# An antibody against a TrfB repressor domain

The target is a TrfB transcriptional repressor domain-containing protein from Ideonella sakaiensis, and the sequence used here may be just one domain of it. The binding site is mostly helical, with a short loop, and is rich in lysine and arginine.

Target sequence: MTPEQFEALASLARLQATAESVRMVMVDGLSQVEAGERTGKSKQAVYRDVRKARQVLALARQACGLPPDSAA

The binder is an antibody Fv, numbered sequentially along each chain rather than by an antibody scheme.

Starting design: VH: EVQLVESGGGVVQPGRSLRLSCAASEFTFSKYDMHWVRQAPGKGLEWVALIADKANHKYYADSVKGRFTISRDNSKNTLYLQMNSLRAEDTAVYYCARNYVEEGRYSWGMDVWGQGTTVTVSS VL: EIVMTQSPAFMSATPGDKVNISCKASQDIMDEVNWYQQKPGEAAIFIIQEAKKRLPGISPRFSGSGYGTDFTLTINNIESEDAAYYFCLQAYEDILTFGGGTKVEIK

Predicted complex (target, then binder):
């Protein structure tokens, strides 16, 4: 996703302190293991934070009458 | 067959210390996050602690934080639990457990458990 | 720590019944609930991950549901071998907590 799209998602999901590792995965394309290593977080913590953000995205799309995930 | 064998349990007085060991075999121990779980007599399960595969992350239940230390020696395929300042409420069977690994998922979950070792804290 | 409240504490079932076990979290944990089965004198068995996903080798008679705070383990067509304690576990944080357990007996 684009940096601008991520900023909106981070606000909706209230990522705050978790935004850095989630951005590394969702915008920069890093693995969850690598994002954890760079931020001092467990791979499980990154995994949960990314899943939370993706679930918020799916709900926001549904609320707008869109498919849960973008067609790619 | 993948096995986990706990040892080091016993009967001790309150305020004393014990060190539990868990010997792992027939899997690559160094690739797995590990847990300790306990069960008081006639009671439910209580998660105690976990340690990451590289020992770079450790987490503890509030009931044991500051008293228990989880550690591992990957060269010996062994998980440890150092239990200090033991209390009567620490009386339980202690299980070591391996964290489940599945590609693309990094959830917590315990797929292989040992048979347990019994710790009794009594006056 | 997140509190997981299971109900009922005990139930009795007849072979062929459908059994529901409830687990409620003290806060929103999305779908980060695991379910375990423990037979007396044995170590627990991991049966369901992330509220709904059965582990490999687990009978399709077991299913899980829920999101947020309310979760259910369902055992369809219960058999005598299903007599056990059942525990939910929240995996939403790096500090894990079990529910108090549900004892299921088969008549």
């Amino acid at each position: 996703m684009t940096p601008e799209q991520f900023e909106a998602l981070a606000s909706l999901a209230r990522l705050q302190a978790t935004a850095e590792s989630v951005r590394m995965v969702m915008v920069d394309g890093l693995s969850q293991v690598e994002a954890g290593e760079r931020t001092g977080k467990s791979k499980q913590a990154v995994y949960r934070d990314v899943r939370k953000a993706r679930q918020v995205l799916a709900l926001a799309r549904q609320a707008c009458g869109l498919p849960p995930d973008s067609a790619a | 067959e993948v096995q986990l064998v706990e040892s080091g349990g016993g009967v001790v007085q309150p305020g004393r210390s014990l060190r539990l060991s868990c010997a792992a075999s027939e899997f690559t121990f160094s690739k797995y996050d590990m847990h300790w779980v306990r069960q008081a007599p006639g009671k439910g399960l209580e998660w105690v602690a976990l340690i990451a595969d590289k020992a770079n992350h450790k987490y503890y239940a509030d009931s044991v934080k500051g008293r228990f230390t989880i550690s591992r020696d990957n060269s010996k395929n062994t998980l440890y639990l150092q239990m200090n300042s033991l209390r009567a409420e620490d009386t339980a069977v202690y299980y070591c457990a391996r964290n489940y690994v599945e590609e693309g998922r990094y959830s917590w979950g315990m797929d292989v458990w040992g048979q347990g070792t019994t710790v009794t804290v009594s006056s | 720590e997140i509190v997981m409240t299971q109900s009922p504490a005990f139930m009795s079932a007849t072979p062929g019944d459908k059994v529901n076990i409830s687990c409620k979290a003290s806060q929103d944990i999305m779908d980060e609930v695991n379910w375990y089965q423990q037979k007396p004198g044995e170590a627990a068995i991991f049966i369901i991950q992330e509220a709904k996903k059965r582990l490999p080798g687990i009978s399709p008679r077991f299913s899980g549901s829920g999101y947020g705070t309310d979760f259910t383990l369902t055992i369809n067509n219960i058999e005598s071998e299903d007599a056990a304690y059942y525990f939910c576990l929240q995996a939403y944080e790096d500090i894990l907590t079990f529910g108090g357990g549900t004892k299921v007996e088969i008549k």

No experiment stands behind these structures or outcomes; all are predictions. Each design is made from, and compared with, the best so far, called the working design.

## The charged contacts and their neighbours

How does arginine in place of heavy-chain Asp33 compare with the starting design?

Result: It probably underperforms. In CDR-H1, Asp33 forms a salt bridge with the target's Lys43 and a hydrogen bond with its Gln44. Arginine cannot be placed with confidence, so its contacts are unknown, but a positive charge facing a lysine is a likely source of trouble.

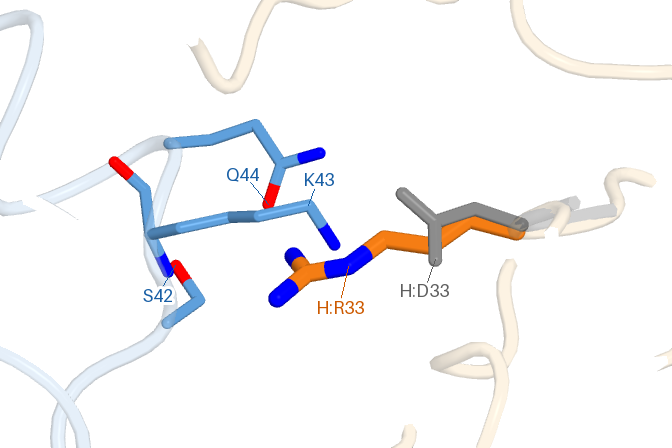
Arginine in place of heavy-chain Asp33, overlaid on the earlier pose by target Lys43 and Gln44, with the old side chain gray, the new one orange and target residues blue. Each close-up shows one of several predicted models, with close polar atoms joined by dashes; the text follows the consensus of the predictions, so the two can differ.

Is threonine in place of heavy-chain Trp108 a gain or a loss for binding?

Result: Seemingly neither; the prediction is a wash. This CDR-H3 tryptophan rests against the target's Gln44, whereas threonine only grazes Gln44 and Arg48. Heavy-chain Arg105 also comes near the target's similarly charged Arg51. The large ring appears dispensable, but with no gain, Trp108 stays.

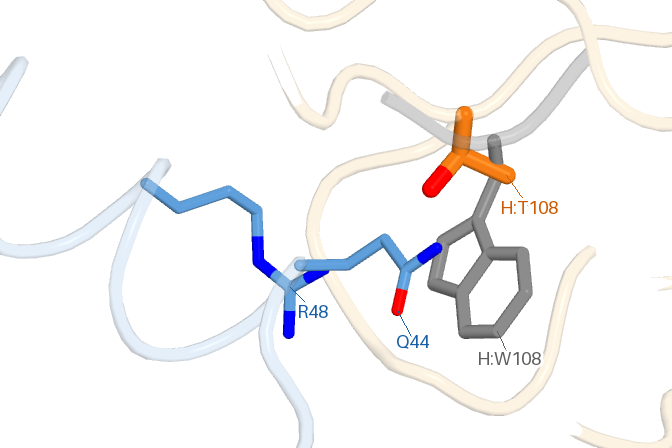
Threonine in place of heavy-chain Trp108, near target Gln44 and Arg48.

Is binding impaired by lysine in place of light-chain Asp94?

Result: Yes, and severely, the prediction says. Asp94, in CDR-L3, forms a salt bridge with the target's Arg48. The lysine design yields no reliable pose, plausibly because an attraction has become a repulsion.

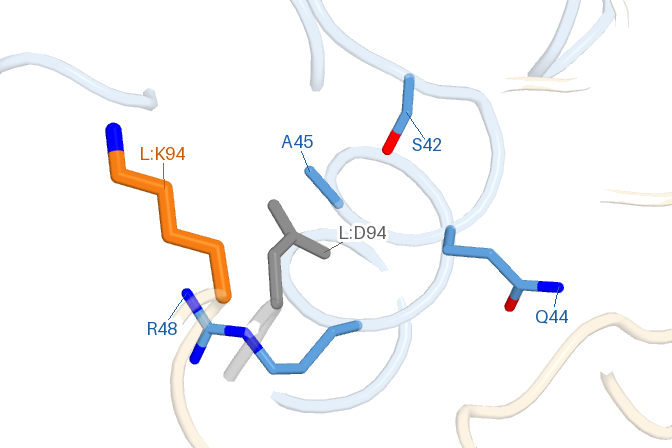
Lysine in place of light-chain Asp94, with target Ser42, Gln44, Ala45 and Arg48.

What is the effect of asparagine in place of heavy-chain Asp33, together with serine in place of light-chain Asp94?

Result: The pair probably falls far below the working design. Both side chains remain polar, but neither can form the old salt bridges to the target's Lys43 and Arg48, and the pose becomes uncertain. Removing two favorable charges may be too much, though we cannot divide the blame between the mutations.

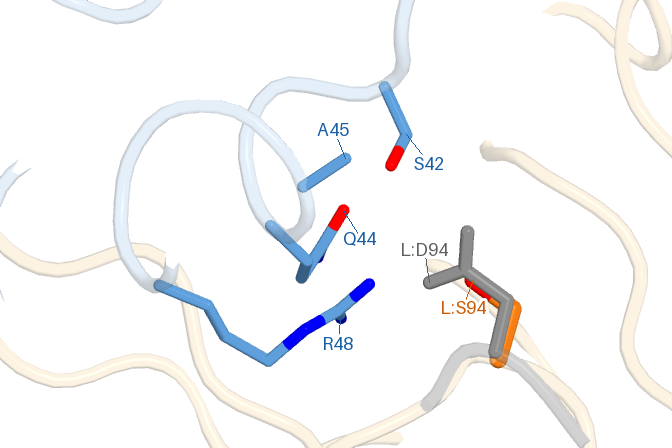
Serine in place of light-chain Asp94, overlaid on the earlier pose by target Ser42 and Arg48.

Does glutamate in place of light-chain Asp94 help or hurt?

Result: Seemingly neither, as modelled. The longer acid keeps the salt bridge to the target's Arg48, while light-chain Met30 and Tyr92 pick up packing against target Arg51 and Arg48, respectively. Charge appears to matter more than length here. The starting design remains the working design.

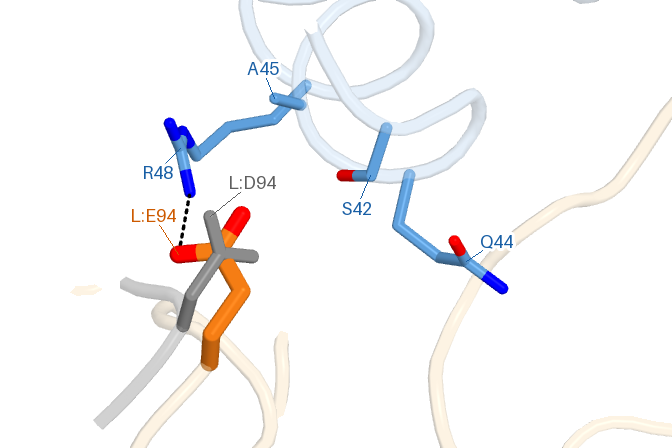
Glutamate in place of light-chain Asp94, with target Ser42 and Arg48.

Does binding suffer with serine in place of light-chain Met30?

Result: No, it is predicted to hold. Methionine in CDR-L1 lies against the target's Lys52, while serine merely brushes its Gln55. Light-chain Tyr92 gains a hydrogen bond to Lys52, perhaps compensating, and heavy-chain Arg105 again approaches target Arg51. Met30 is retained.

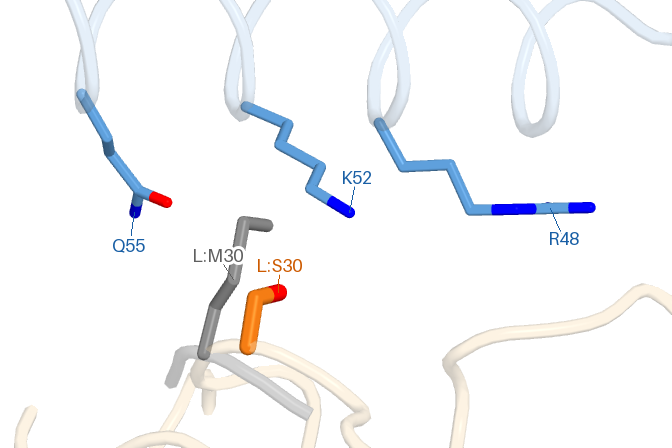
Serine in place of light-chain Met30, near target Lys52 and Gln55.

## The heavy-chain loops

How does isoleucine in place of heavy-chain His57 fare?

Result: It probably outperforms the working design. The CDR-H2 histidine sits against Lys41 and Ser42 in the target's loop, and isoleucine contacts Ser42 alone. A branched, nonpolar side chain may be easier to bury there, but the contacts do not explain the gain. Ile57 is carried forward.

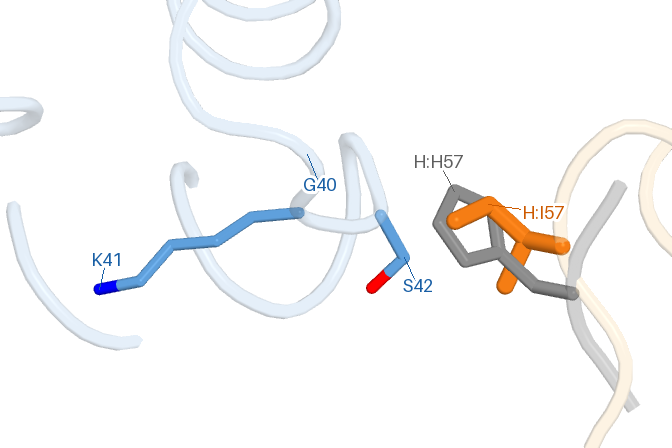
Isoleucine in place of heavy-chain His57, beside target Gly40, Lys41 and Ser42.

Would you expect a gain or a loss from glutamine in place of heavy-chain Asp33, combined with glutamate in place of heavy-chain Val101?

Result: A predicted gain. Gln33 keeps the hydrogen bond to the target's Gln44 but gives up the salt bridge to its Lys43. In CDR-H3, where valine made no lasting contact, Glu101 now pairs with that lysine.

Other contacts shift too. Heavy-chain Asp53 loses its own salt bridge to Lys43, and heavy-chain Arg105 lets go of target Tyr47. Light-chain Glu50 now packs against Tyr47, and light-chain Met30 against target Arg51. Lys43 may be better served from the new position, but the credit belongs to the pair, and both mutations join the working design.

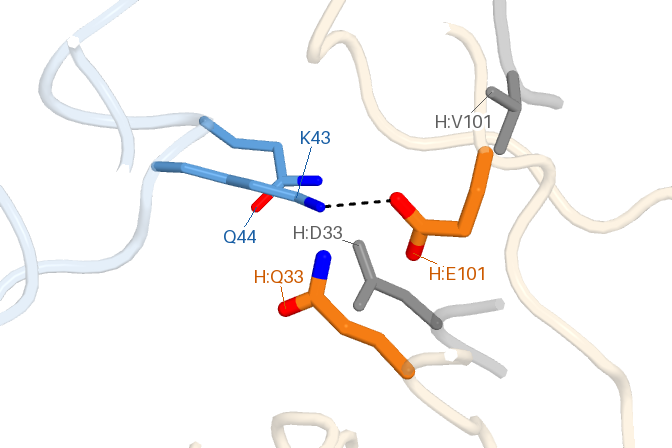
Glutamine in place of heavy-chain Asp33 and glutamate in place of heavy-chain Val101, with target Lys43 and Gln44.

Is binding weakened by phenylalanine in place of heavy-chain Tyr106?

Result: No, it is expected to be preserved. Either ring at this CDR-H3 position nestles among the target's Gln32, Val33, Lys43, Gln44 and Tyr47, and the backbone hydrogen bond to Gln44 survives. The hydroxyl evidently adds little. Tyr106 stays.

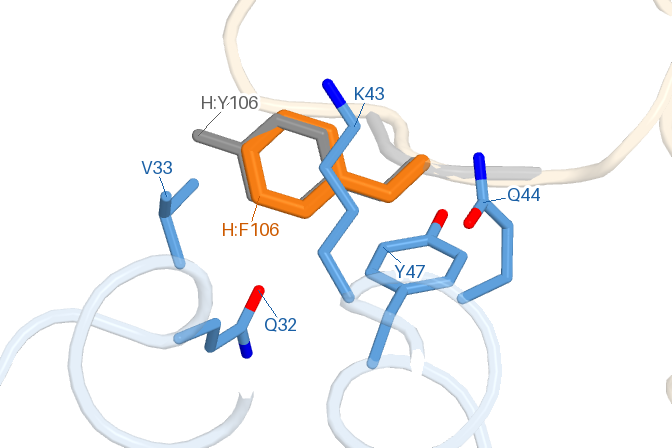
Phenylalanine in place of heavy-chain Tyr106, among target Gln32, Val33, Lys43, Gln44 and Tyr47.

## Around the helix from Lys43 to Arg51

How does phenylalanine in place of light-chain Glu32 measure up?

Result: It probably beats the working design. This CDR-L1 glutamate forms a salt bridge with the target's Arg51. Phenylalanine instead packs against Tyr47, Arg48 and Arg51, although heavy-chain Tyr106 loses its packing on target Gln44.

Arginine offers a flat charged group and a hydrocarbon stem, both good partners for a ring. Light-chain Asp31 and Glu50 already pair with Arg51, so another acid may be worth less than broader packing. Phe32 is carried forward.

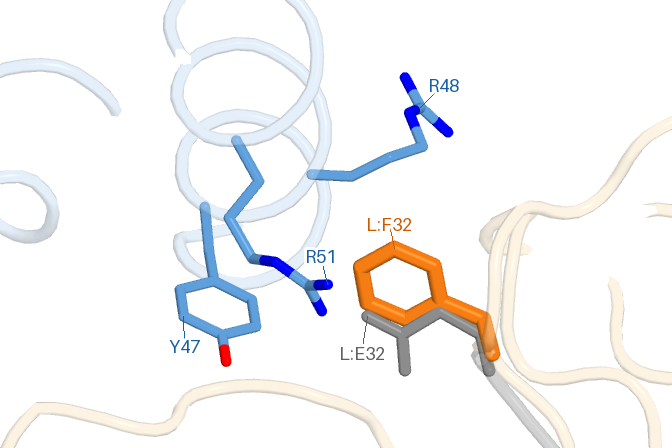
Phenylalanine in place of light-chain Glu32, against target Tyr47, Arg48 and Arg51.

Is tyrosine in place of heavy-chain Trp108 a gain or a loss?

Result: Seemingly a wash, by prediction. Tyrosine covers the target's Gln44 as tryptophan does, while heavy-chain Ile57 slips off target Ser42. Together with the threonine design, this suggests a tolerant position. Trp108 remains.

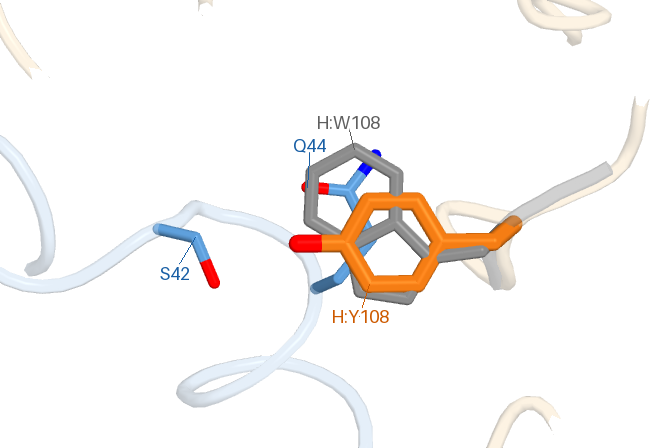
Tyrosine in place of heavy-chain Trp108, near target Ser42 and Gln44.

Does serine in place of heavy-chain Ala52 impair binding?

Result: No, predicted binding is maintained. Neither small residue at this CDR-H2 position makes steady contact with the target, so the added hydroxyl has no evident partner there. Heavy-chain Tyr106 regains its packing on target Gln44 without clear benefit, and Ala52 is kept.

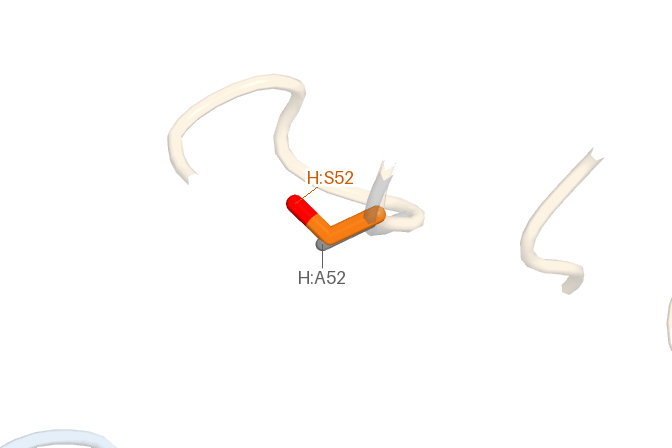
Serine in place of heavy-chain Ala52, with no target residue close enough to be drawn.

What does leucine in place of light-chain Asp31 do?

Result: It probably matches the working design. This CDR-L1 position trades a salt bridge with the target's Arg51 for packing against the same residue, and heavy-chain Arg105 moves close to that positive charge. Nonpolar contact may roughly repay the lost attraction. Asp31 stays.

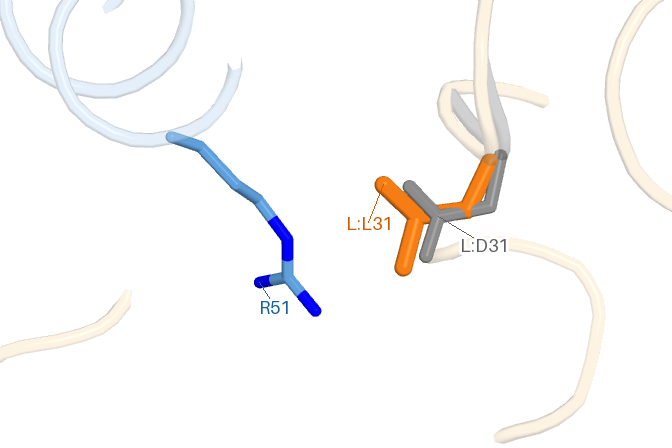
Leucine in place of light-chain Asp31, beside target Arg51.

Would you call leucine in place of light-chain Phe32 a gain or a loss?

Result: Neither, the prediction suggests. Leucine keeps contact with the target's Arg48 but loses Tyr47 and Arg51. This tempers our argument about rings: nonpolar bulk against Arg48 may be enough. The working design keeps Phe32.

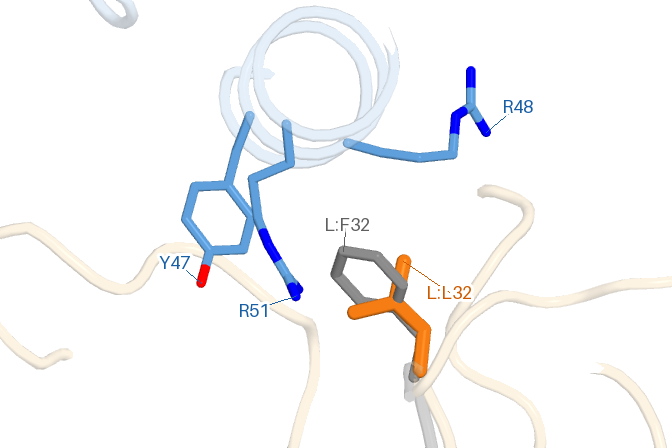
Leucine in place of light-chain Phe32, with target Tyr47, Arg48 and Arg51.

Is binding impaired by aspartate in place of heavy-chain Glu101, along with tryptophan in place of light-chain Phe32?

Result: Yes, it is predicted to weaken. Yet Asp101 still forms a salt bridge with the target's Lys43, Trp32 still meets its Tyr47, Arg48 and Arg51, and heavy-chain Tyr106 recovers packing on target Gln44. The contacts do not account for the loss. The shorter acid might strain to reach, or the larger ring might crowd its neighbours, but neither is tested alone. Both are dropped.

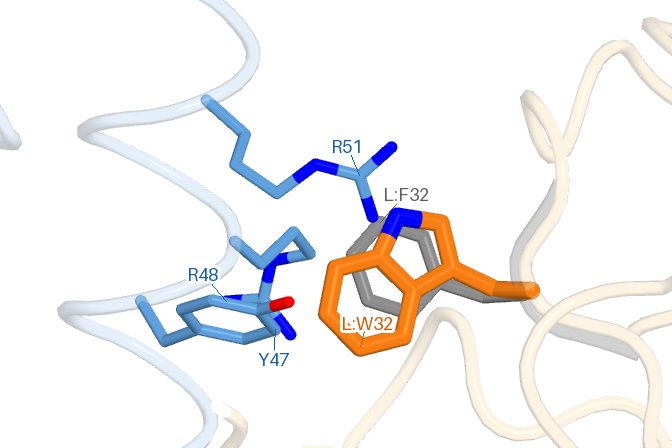
Tryptophan in place of light-chain Phe32, against target Tyr47, Arg48 and Arg51.

How does aspartate in place of heavy-chain Gln33, together with tyrosine in place of heavy-chain Trp108, compare?

Result: It probably comes out level with the working design. Asp33 restores its salt bridge to the target's Lys43 and keeps the hydrogen bond to Gln44. Tyr108 packs on Gln44, while heavy-chain Tyr106 loses its backbone hydrogen bond to that residue. Since Tyr108 alone is neutral, an acid at position 33 appears to add little once Glu101 is present. Neither mutation is adopted.

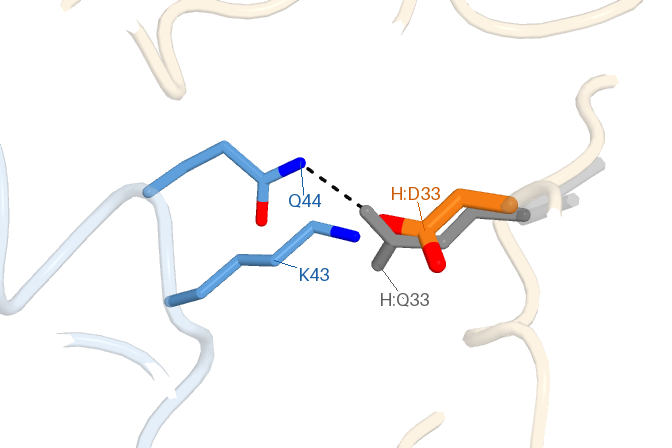
Aspartate in place of heavy-chain Gln33, with target Lys43 and Gln44.

## The whole interface

The best design carries heavy-chain Gln33, Ile57 and Glu101 and light-chain Phe32. It is predicted to bind far better than the starting design, and its interface is modelled with confidence.

Final design: VH: EVQLVESGGGVVQPGRSLRLSCAASEFTFSKYQMHWVRQAPGKGLEWVALIADKANIKYYADSVKGRFTISRDNSKNTLYLQMNSLRAEDTAVYYCARNYEEEGRYSWGMDVWGQGTTVTVSS VL: EIVMTQSPAFMSATPGDKVNISCKASQDIMDFVNWYQQKPGEAAIFIIQEAKKRLPGISPRFSGSGYGTDFTLTINNIESEDAAYYFCLQAYEDILTFGGGTKVEIK

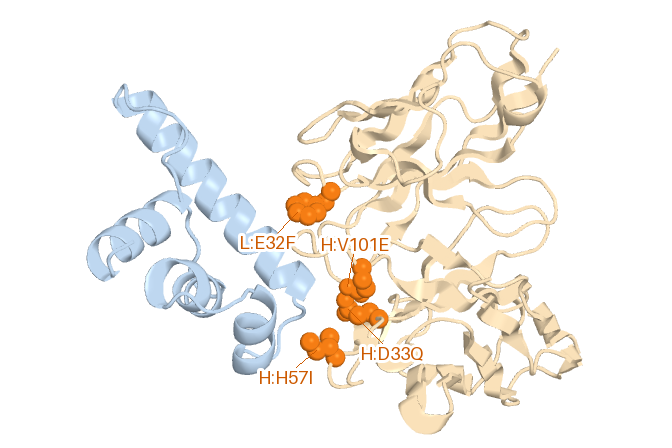
The final complex, with the target pale blue, the binder pale orange and side chains that differ from the start as orange spheres.

What does this target want? The predictions favor acids facing its positive charges: heavy-chain Glu101 at target Lys43, and light-chain Glu50 and Asp31 at target Arg51, though leucine can replace Asp31. They also favor an acid at light-chain position 94, which pairs with target Arg48 at the start but hydrogen-bonds to target Ser42 in the final model. Heavy-chain position 33 suits glutamine or aspartate, bonded to target Gln44, when Glu101 is present.

Between the charges, the predictions favor packing: tyrosine or phenylalanine at heavy-chain position 106, phenylalanine or leucine at light-chain position 32, and isoleucine at heavy-chain position 57 against the target's loop. Heavy-chain positions 52 and 108 and light-chain position 30 tolerate the mutations tried. Heavy-chain Lys54 pairs with target Glu37, and light-chain Tyr67 and Tyr92 supply hydrogen bonds, but these three are never varied.

The predictions disfavor a positive charge at heavy-chain position 33 or light-chain position 94, neutralizing both of those starting acids at once, and combining heavy-chain Asp101 with light-chain Trp32.